Mutating an antibody Fv against an addiction module antidote protein

A phenylalanine stands out among the small and acidic side chains on a largely helical face of the target, an addiction module antidote protein from Actinomycetota. The binder was an antibody Fv. All structures and outcomes described here were computed from predicted interfaces, and none was measured.

Target sequence: MDLSEKYKKFDAADYLKDLDDVAAFLEGALEDSLEDPTAVPHALGIIARSQNMSELARRVGMSRDGLYKALSTDGNPTWSTILKVTNALGLRFELHSVA

Starting Fv: VH: EVQLQESGPSLVKPSQTLSLTCSVTGDSTTIGRWSWIRKFPGNKLEYMGYIKYDGDTYYHPSLKSRISITRDTSKNQHYLQLSSVTTEDTATYYCANGNLQYWGEGTLVTVSA VL: DIVLTQSPATLSVTPGDSVSLSCRASQSVIALLHWYQQKSHESPRLLIKYVSKRMSGIPSRFSGSGSGTDFTLSINSVETEDFGMYFCQQSRSGPWTFGGGTKLEIK

The two are predicted to dock like this:
Amino acid sequence: MDLSEKYKKFDAADYLKDLDDVAAFLEGALEDSLEDPTAVPHALGIIARSQNMSELARRVGMSRDGLYKALSTDGNPTWSTILKVTNALGLRFELHSVA
Amino acid sequence: EVQLQESGPSLVKPSQTLSLTCSVTGDSTTIGRWSWIRKFPGNKLEYMGYIKYDGDTYYHPSLKSRISITRDTSKNQHYLQLSSVTTEDTATYYCANGNLQYWGEGTLVTVSA
Amino acid sequence: DIVLTQSPATLSVTPGDSVSLSCRASQSVIALLHWYQQKSHESPRLLIKYVSKRMSGIPSRFSGSGSGTDFTLSINSVETEDFGMYFCQQSRSGPWTFGGGTKLEIK
Repeated sequence: MDLSEKYKKFDAADYLKDLDDVAAFLEGALEDSLEDPTAVPHALGIIARSQNMSELARRVGMSRDGLYKALSTDGNPTWSTILKVTNALGLRFELHSVA
Repeated sequence: EVQLQESGPSLVKPSQTLSLTCSVTGDSTTIGRWSWIRKFPGNKLEYMGYIKYDGDTYYHPSLKSRISITRDTSKNQHYLQLSSVTTEDTATYYCANGNLQYWGEGTLVTVSA
Repeated sequence: DIVLTQSPATLSVTPGDSVSLSCRASQSVIALLHWYQQKSHESPRLLIKYVSKRMSGIPSRFSGSGSGTDFTLSINSVETEDFGMYFCQQSRSGPWTFGGGTKLEIK
């Protein structure tokens, strides 16, 4: 175990205090998804920690460990998982035609 | 692995158009976004803009009247044109992918009479 | 434009020291704050995305923290390969902006 990682915290979760901040964060991550398909799952993981991982897992019908793994940097969550998490957070995707 | 390389002239005269090429290997310019960034003397970085896979562009507002970013997907290249340059456009120019994870080596362009 | 102010401008340390580099935003960037390293004669290298996500291949001695407008890049036990420039960058609002940089140099 790398002892230097014991002191690291995900401080980003501390300032996602309301739905406007969460939505803005997800929009930024969504732009990066053109280059990084893990950007949105990772952002949802950050958001989930700001809310209560155990409670979110209960709402979406997953184990806490299962939700954590799906939303980790190396996770590959299903579309169904992404939809359940966003719905449980009170969010939804909108698609806009671009010309 | 994605690799990017800038090419073009190292010296441009005031009022001319600066033209640079970014050659991309290890990924396709038909996917994602492709960026230009410059670094001025004194270590100031400026994001200049991007071109998307569908041809849509974004430009820094201060450059919008002078900048053009284009691409040739058959050559897997994208291009920067900056018109009406002055000595204030002297900088090292980089191309990068959209999330700024992969950068070219950079090319110094000097604008001088 | 969102202005990112980095401090100090120069930080002189001995290898083995632990250091913190500051980035302050003129308005909130939420978690859309990223850190880059640039060594002499090299291109910028993305170290950390979203305040604290260390990119693949980045040593664990690098960590990021912060909130809203105040952000820190920490290097625990600086190694000789770490000397160079460090920049923060925000992607919350166009135009995307960079900080002025902190030079980490050997004492």

HC and LC mark the binder's heavy and light chains, each numbered sequentially rather than by an antibody scheme, and residues without either label belong to the target. Each trial was made on the template, meaning the best design so far, and compared with it. The first template was the starting Fv, which could not be placed reliably on the target.

Trial 1. The variant combining HC N99S with LC R54L/S93D behaved as a poorer binder in the prediction. These mutations shortened a polar side chain in CDR-H3, removed a positive charge from CDR-L2 and added a negative one to CDR-L3. Neither design docked convincingly, so no contact explained the loss.

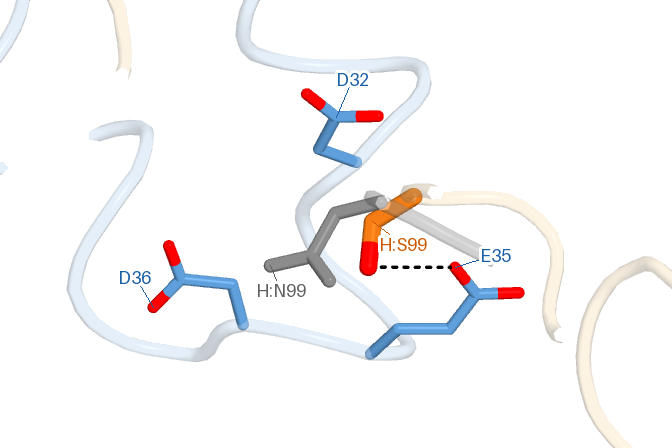
HC N99S with target Asp32, Glu35 and Asp36; in the close-ups, old side chains are gray, new ones orange and target residues blue. Throughout, dashed lines are the polar contacts of just the one model drawn; a bond that most other predictions lack is treated as absent in the text.

Trial 2. The complex bearing HC G32E was predicted to be looser than the template's. Glutamate put bulk and charge where CDR-H1 had a flexible glycine, but the binding mode remained unresolved and the cause unclear.

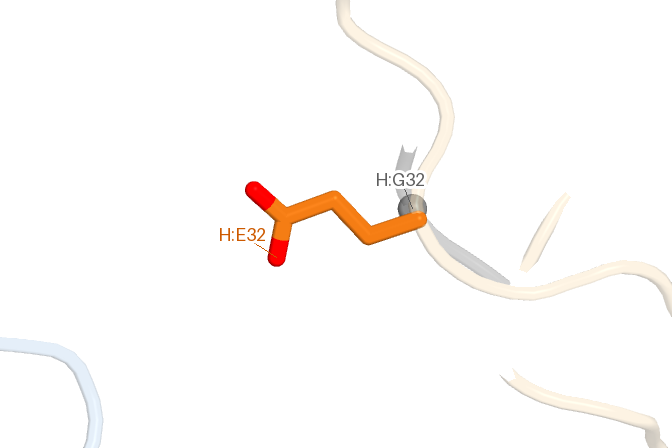
HC G32E, with no target residue near enough to be drawn.

Trial 3. The HC G32V/N97H change hurt predicted binding. Again there was no trustworthy placement. Both replacements of HC Gly32 had now fared badly, perhaps because the loop needed glycine's freedom, although the CDR-H3 histidine could have been responsible here.

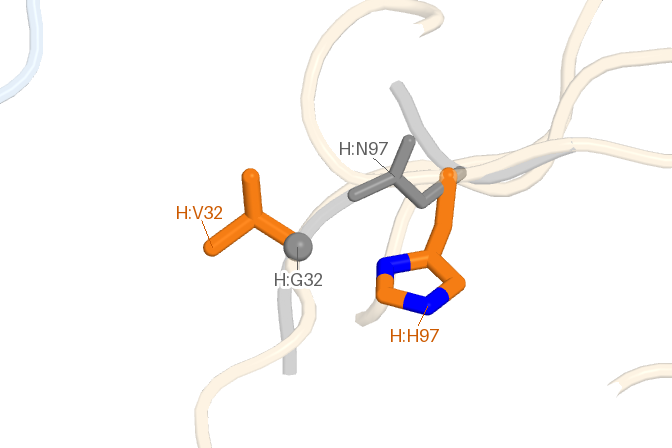
HC G32V/N97H, with no target residue near enough to be drawn.

Trial 4. Variant LC A31L/Y50I was modelled as a compromised binder. It enlarged a small CDR-L1 side chain and traded a CDR-L2 aromatic for an aliphatic one. Without a dependable complex, neither mutation could be blamed individually.

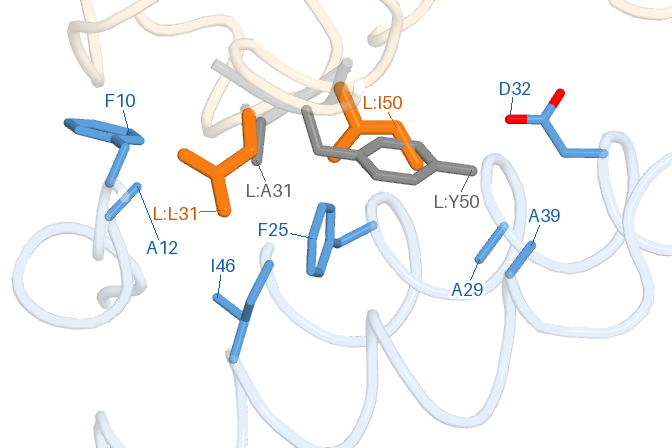
LC A31L/Y50I with target Phe10, Phe25, Asp32 and Ile46.

Trial 5. With LC I30F/Y50I/S52K, the complex was expected to be about as tight as the template's. A defined binding mode did emerge: LC Phe30 lay against His42, LC Ile50 touched Asp21, Ala24 and Phe25, and LC Lys52 formed a salt bridge with Glu27. These plausible pairings brought no net gain, and the starting Fv remained the template.

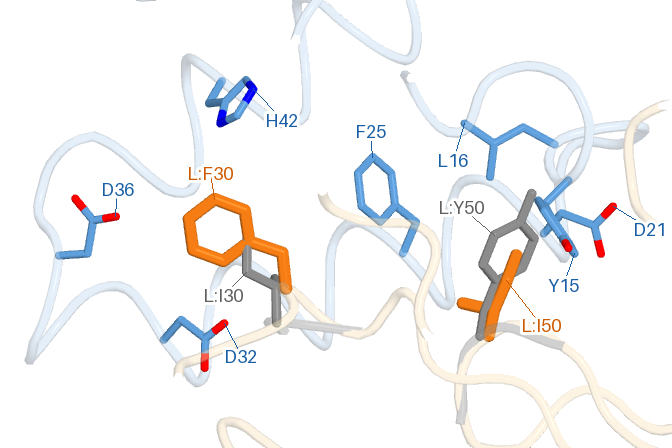
LC Y50I and I30F with target Asp21, Phe25 and His42.

Trial 6. The LC Y50W/S52R/K53R change was unfavorable for predicted binding. It gave CDR-L2 a larger ring and more positive charge, yet the Fv found no settled position. Adding basic residues was evidently not sufficient, even against an acidic target.

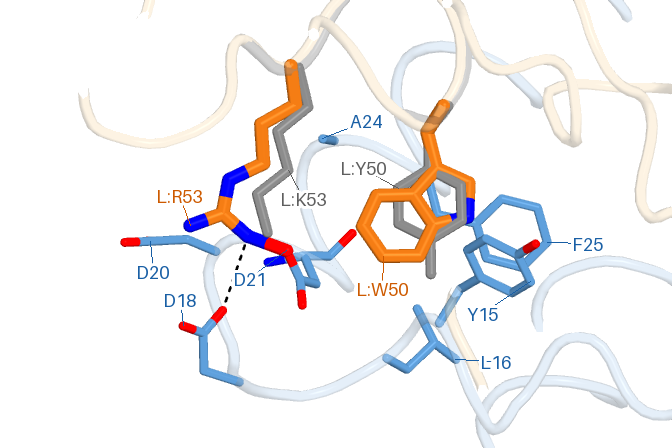
LC Y50W and K53R with target Tyr15, Asp20, Asp21 and Phe25.

Trial 7. Variant LC I30L/K53F behaved as an improved binder in the model and became the template. Unlike its parent, it docked in a defined way. LC Leu30 in CDR-L1 nestled against Leu16, Asp21, Ala24 and Phe25, while LC Phe53 in CDR-L2 met His42, Ile46, Ser72 and Thr73. Nonpolar side chains on these largely nonpolar patches may have anchored the light chain, though the credit could not be divided between them.

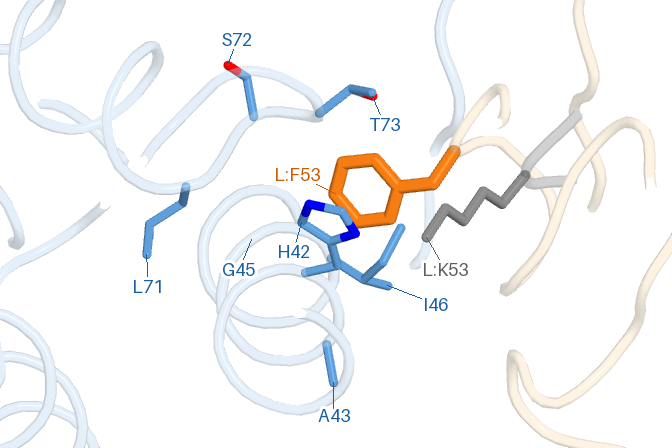
LC K53F with target His42, Ile46, Ser72 and Thr73.

Trial 8. The complex bearing LC Y50H was predicted to be far looser. In the template, LC Tyr50 rested against Phe25 and the small residues Ala29 and Ala39, and hydrogen-bonded to Asp32. With histidine, reliable docking was lost. The shorter, more polar ring probably could not fill that space and still reach the carboxylate.

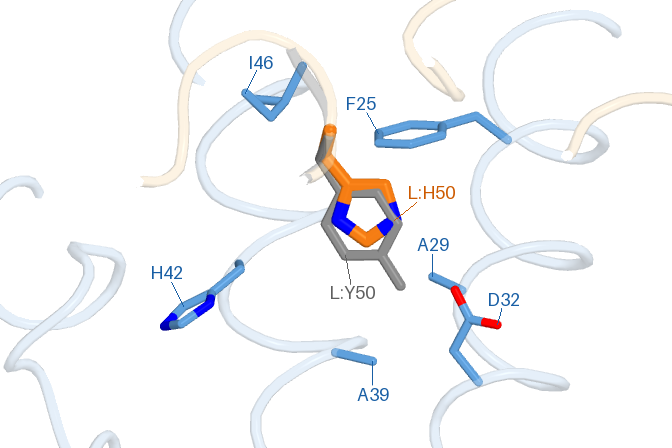
LC Y50H with target Phe25, Ala29, Asp32 and Ala39.

Trial 9. Combining HC D56S with LC S28R/L32M helped predicted binding, and all three mutations were carried forward. LC Ser28 had made no lasting contact, whereas the arginine formed a salt bridge with Asp21 and a hydrogen bond to the Tyr15 backbone. LC Met32 kept the leucine's contact with Phe25 but not with Gly28, and HC position 56 remained off the target. The Fv shifted, losing packing between HC Asn99 and Asp32 and between LC Tyr50 and Ala29. The arginine's long reach offered the most obvious explanation for the gain, but it was never tested alone.

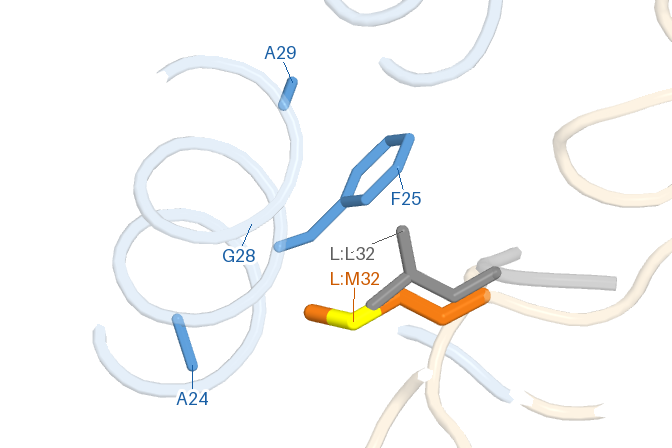
LC L32M with target Ala24, Phe25, Gly28 and Ala29.

Trial 10. Variant HC I31Y with LC Y50H was modelled as a severely compromised binder. HC Ile31 had only grazed Leu34, while LC Tyr50 had lain against Phe25 and Ala43 and bonded to Asp32. The variant had no credible placement. Since LC Y50H alone had done similar damage, little could be concluded about the heavy-chain tyrosine.

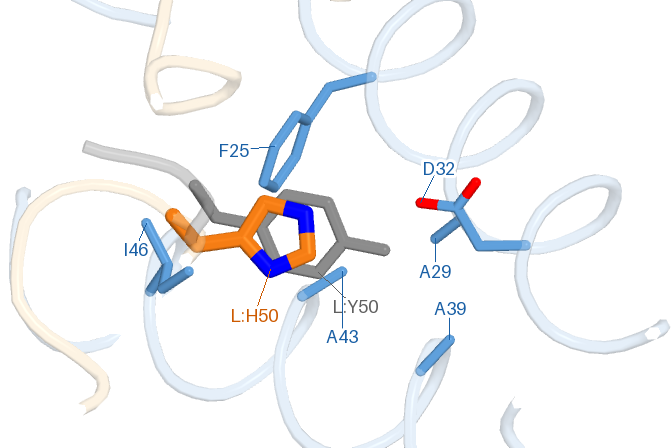
LC Y50H with target Phe25, Asp32, Ala43 and Ile46.

Trial 11. With LC S52Q, the complex was expected to be looser. The serine had brushed Ile46, and the glutamine made an equally marginal contact with Arg49. The Fv moved, bringing HC Arg33 against Glu35. These contacts did not account for the loss.

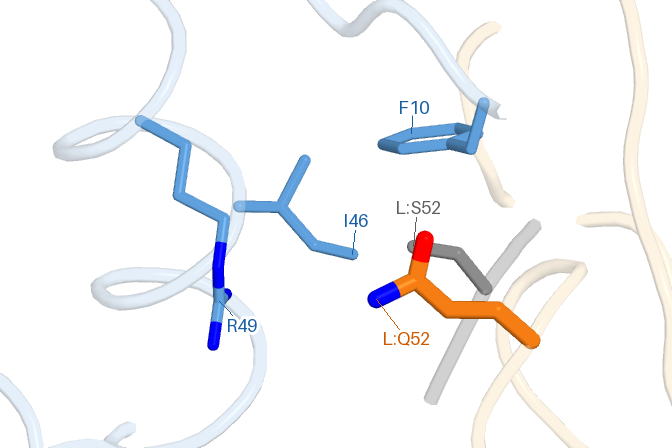
LC S52Q with target Phe10, Ile46 and Arg49.

Trial 12. HC N99V with LC S52E was neutral for predicted binding and was not kept. HC Asn99 had hydrogen-bonded to Asp36 and, through a backbone interaction, to Glu35; valine merely lay against these residues and Asp32. LC Glu52 replaced a glancing contact with Ile46 by a salt bridge to Arg49. As the Fv shifted, HC Arg33 met Glu35 and LC Leu30 met Leu16, but LC Arg28 approached the like-charged Lys17. The gains and losses may have cancelled.

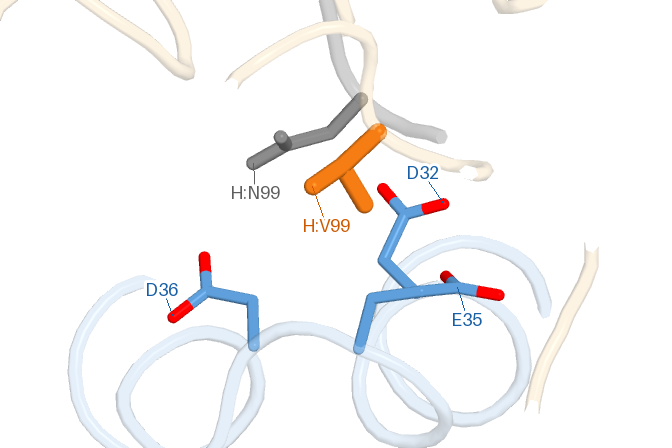
HC N99V with target Asp32, Glu35 and Asp36.

Trial 13. Variant LC Y50R behaved as a much poorer binder in the prediction. Arginine could in principle have paired with Asp32, but the defined binding mode disappeared. A flexible, charged side chain was presumably a poor substitute for a ring against Phe25 and Ala43.

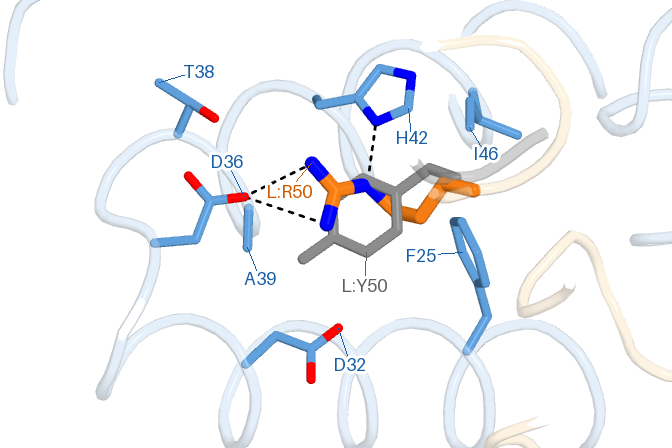
LC Y50R with target Phe25, Asp32, Asp36 and His42.

Trial 14. The complex bearing LC Y50I was predicted to be far looser. Isoleucine kept hydrophobic character but had neither the ring nor the hydroxyl that bonded to Asp32, and docking became unreliable. It had been accommodated in trial 5, but in a different arrangement. The present one appeared to need tyrosine's shape and hydrogen bonding together.

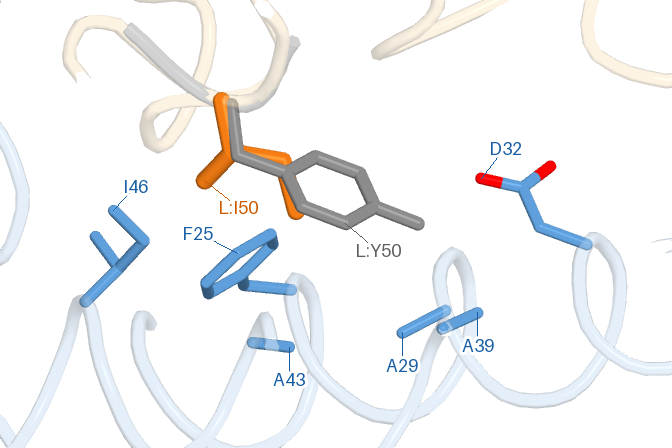
LC Y50I with target Phe25, Asp32, Ala43 and Ile46.

Trial 15. The LC A31V change made no appreciable difference to predicted binding and was set aside. Valine retained the alanine's contacts with Tyr15 and Phe25 and also reached Ile46. The Fv shifted, adding a backbone hydrogen bond between LC Gly66 and Tyr15 and packing between HC Arg33 and Glu35, while LC Arg28 neared Lys17. The extra bulk seemed to be tolerated without being useful.

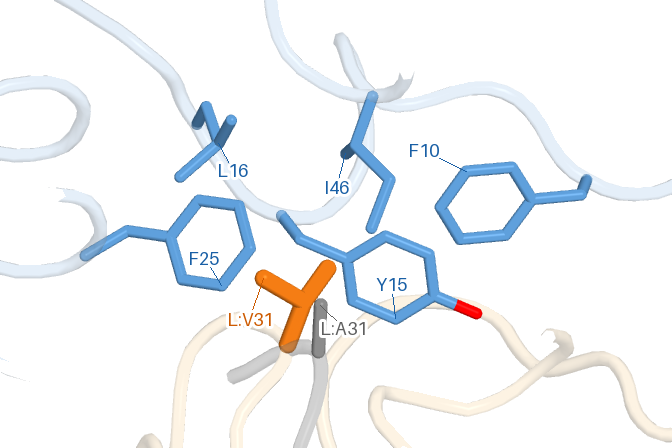
LC A31V with target Tyr15, Phe25 and Ile46.

Trial 16. Variant HC N97R was modelled as a weaker binder. The CDR-H3 asparagine had only skimmed Glu35, and the arginine, far from pairing with it, found no stable partner. The Fv repositioned so that HC Arg33 touched Tyr15, suggesting that the bulkier residue had disturbed the fit indirectly.

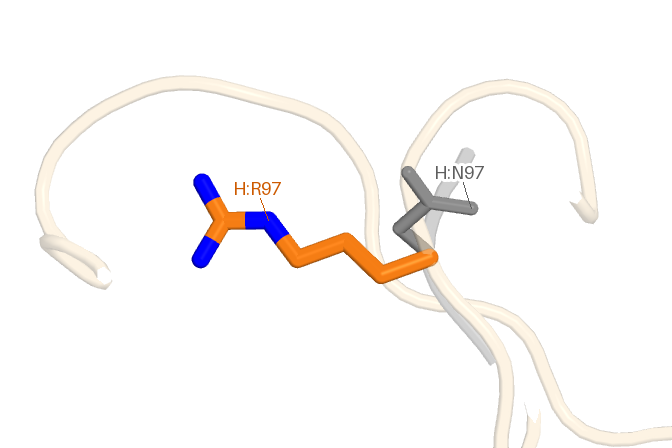
HC N97R, with no target residue near enough to be drawn.

Trial 17. With LC G94H, the complex was expected to be tighter, and the mutation was retained. Neither glycine nor histidine at this CDR-L3 position made a persistent target contact. The Fv shifted, giving framework LC Gly68 a backbone hydrogen bond with Asp14, although LC Arg28 came close to Lys17. The benefit was probably indirect, perhaps through loop conformation.

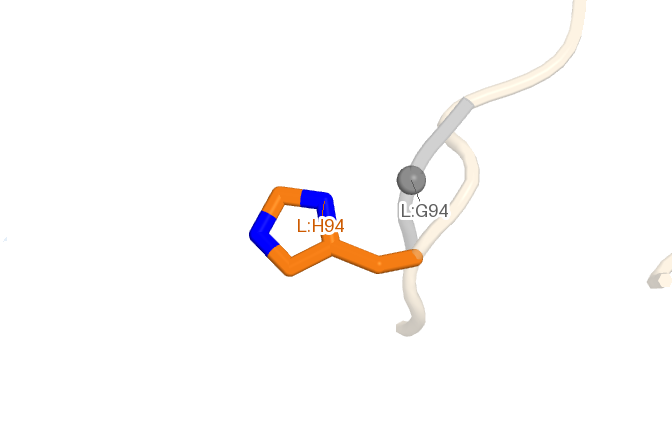
LC G94H, with no target residue near enough to be drawn.

The best design was that of trial 17, carrying HC D56S and LC S28R/I30L/L32M/K53F/G94H. Its predicted binding was far better than that of the starting Fv, though the modelled interface was only moderately certain.

Final Fv: VH: EVQLQESGPSLVKPSQTLSLTCSVTGDSTTIGRWSWIRKFPGNKLEYMGYIKYDGSTYYHPSLKSRISITRDTSKNQHYLQLSSVTTEDTATYYCANGNLQYWGEGTLVTVSA VL: DIVLTQSPATLSVTPGDSVSLSCRASQRVLAMLHWYQQKSHESPRLLIKYVSFRMSGIPSRFSGSGSGTDFTLSINSVETEDFGMYFCQQSRSHPWTFGGGTKLEIK

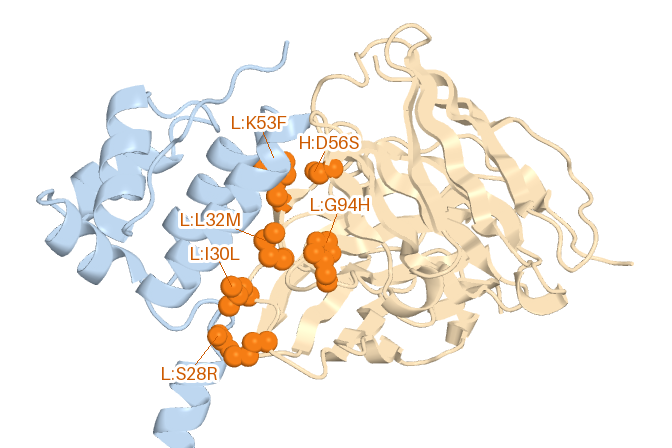
The whole final complex, with the target in pale blue, the binder in pale orange and side chains that differ from the start as orange spheres.

The predictions favored a nonpolar light-chain surface around Phe25, supplied by leucine at LC 30, a small residue at LC 31, methionine at LC 32 and, above all, tyrosine at LC 50. That tyrosine's ring lay against Phe25, Ala39, His42, Ala43 and Ile46, while it hydrogen-bonded to Asp32. LC Phe53 covered His42, and LC Ala31, Val51 and Phe71 gathered around Tyr15.

Around this core, the models favored basic and polar side chains placed to meet particular carboxylates: LC Arg28 with Asp21, HC Arg33 with Asp32 and Glu35, HC Lys52 with Glu31, and LC Lys49 and HC Asn99 with Asp36. HC Tyr53 added packing against Leu34 and Val98. Several of these positions were never varied, so their roles rested on the structure alone.

The predictions argued most strongly against replacing LC Tyr50 with histidine, arginine or isoleucine in this binding mode. They also disfavored glutamine at LC 52 and arginine at HC 97, neither of which found a firm partner, and, less conclusively, any replacement of HC Gly32.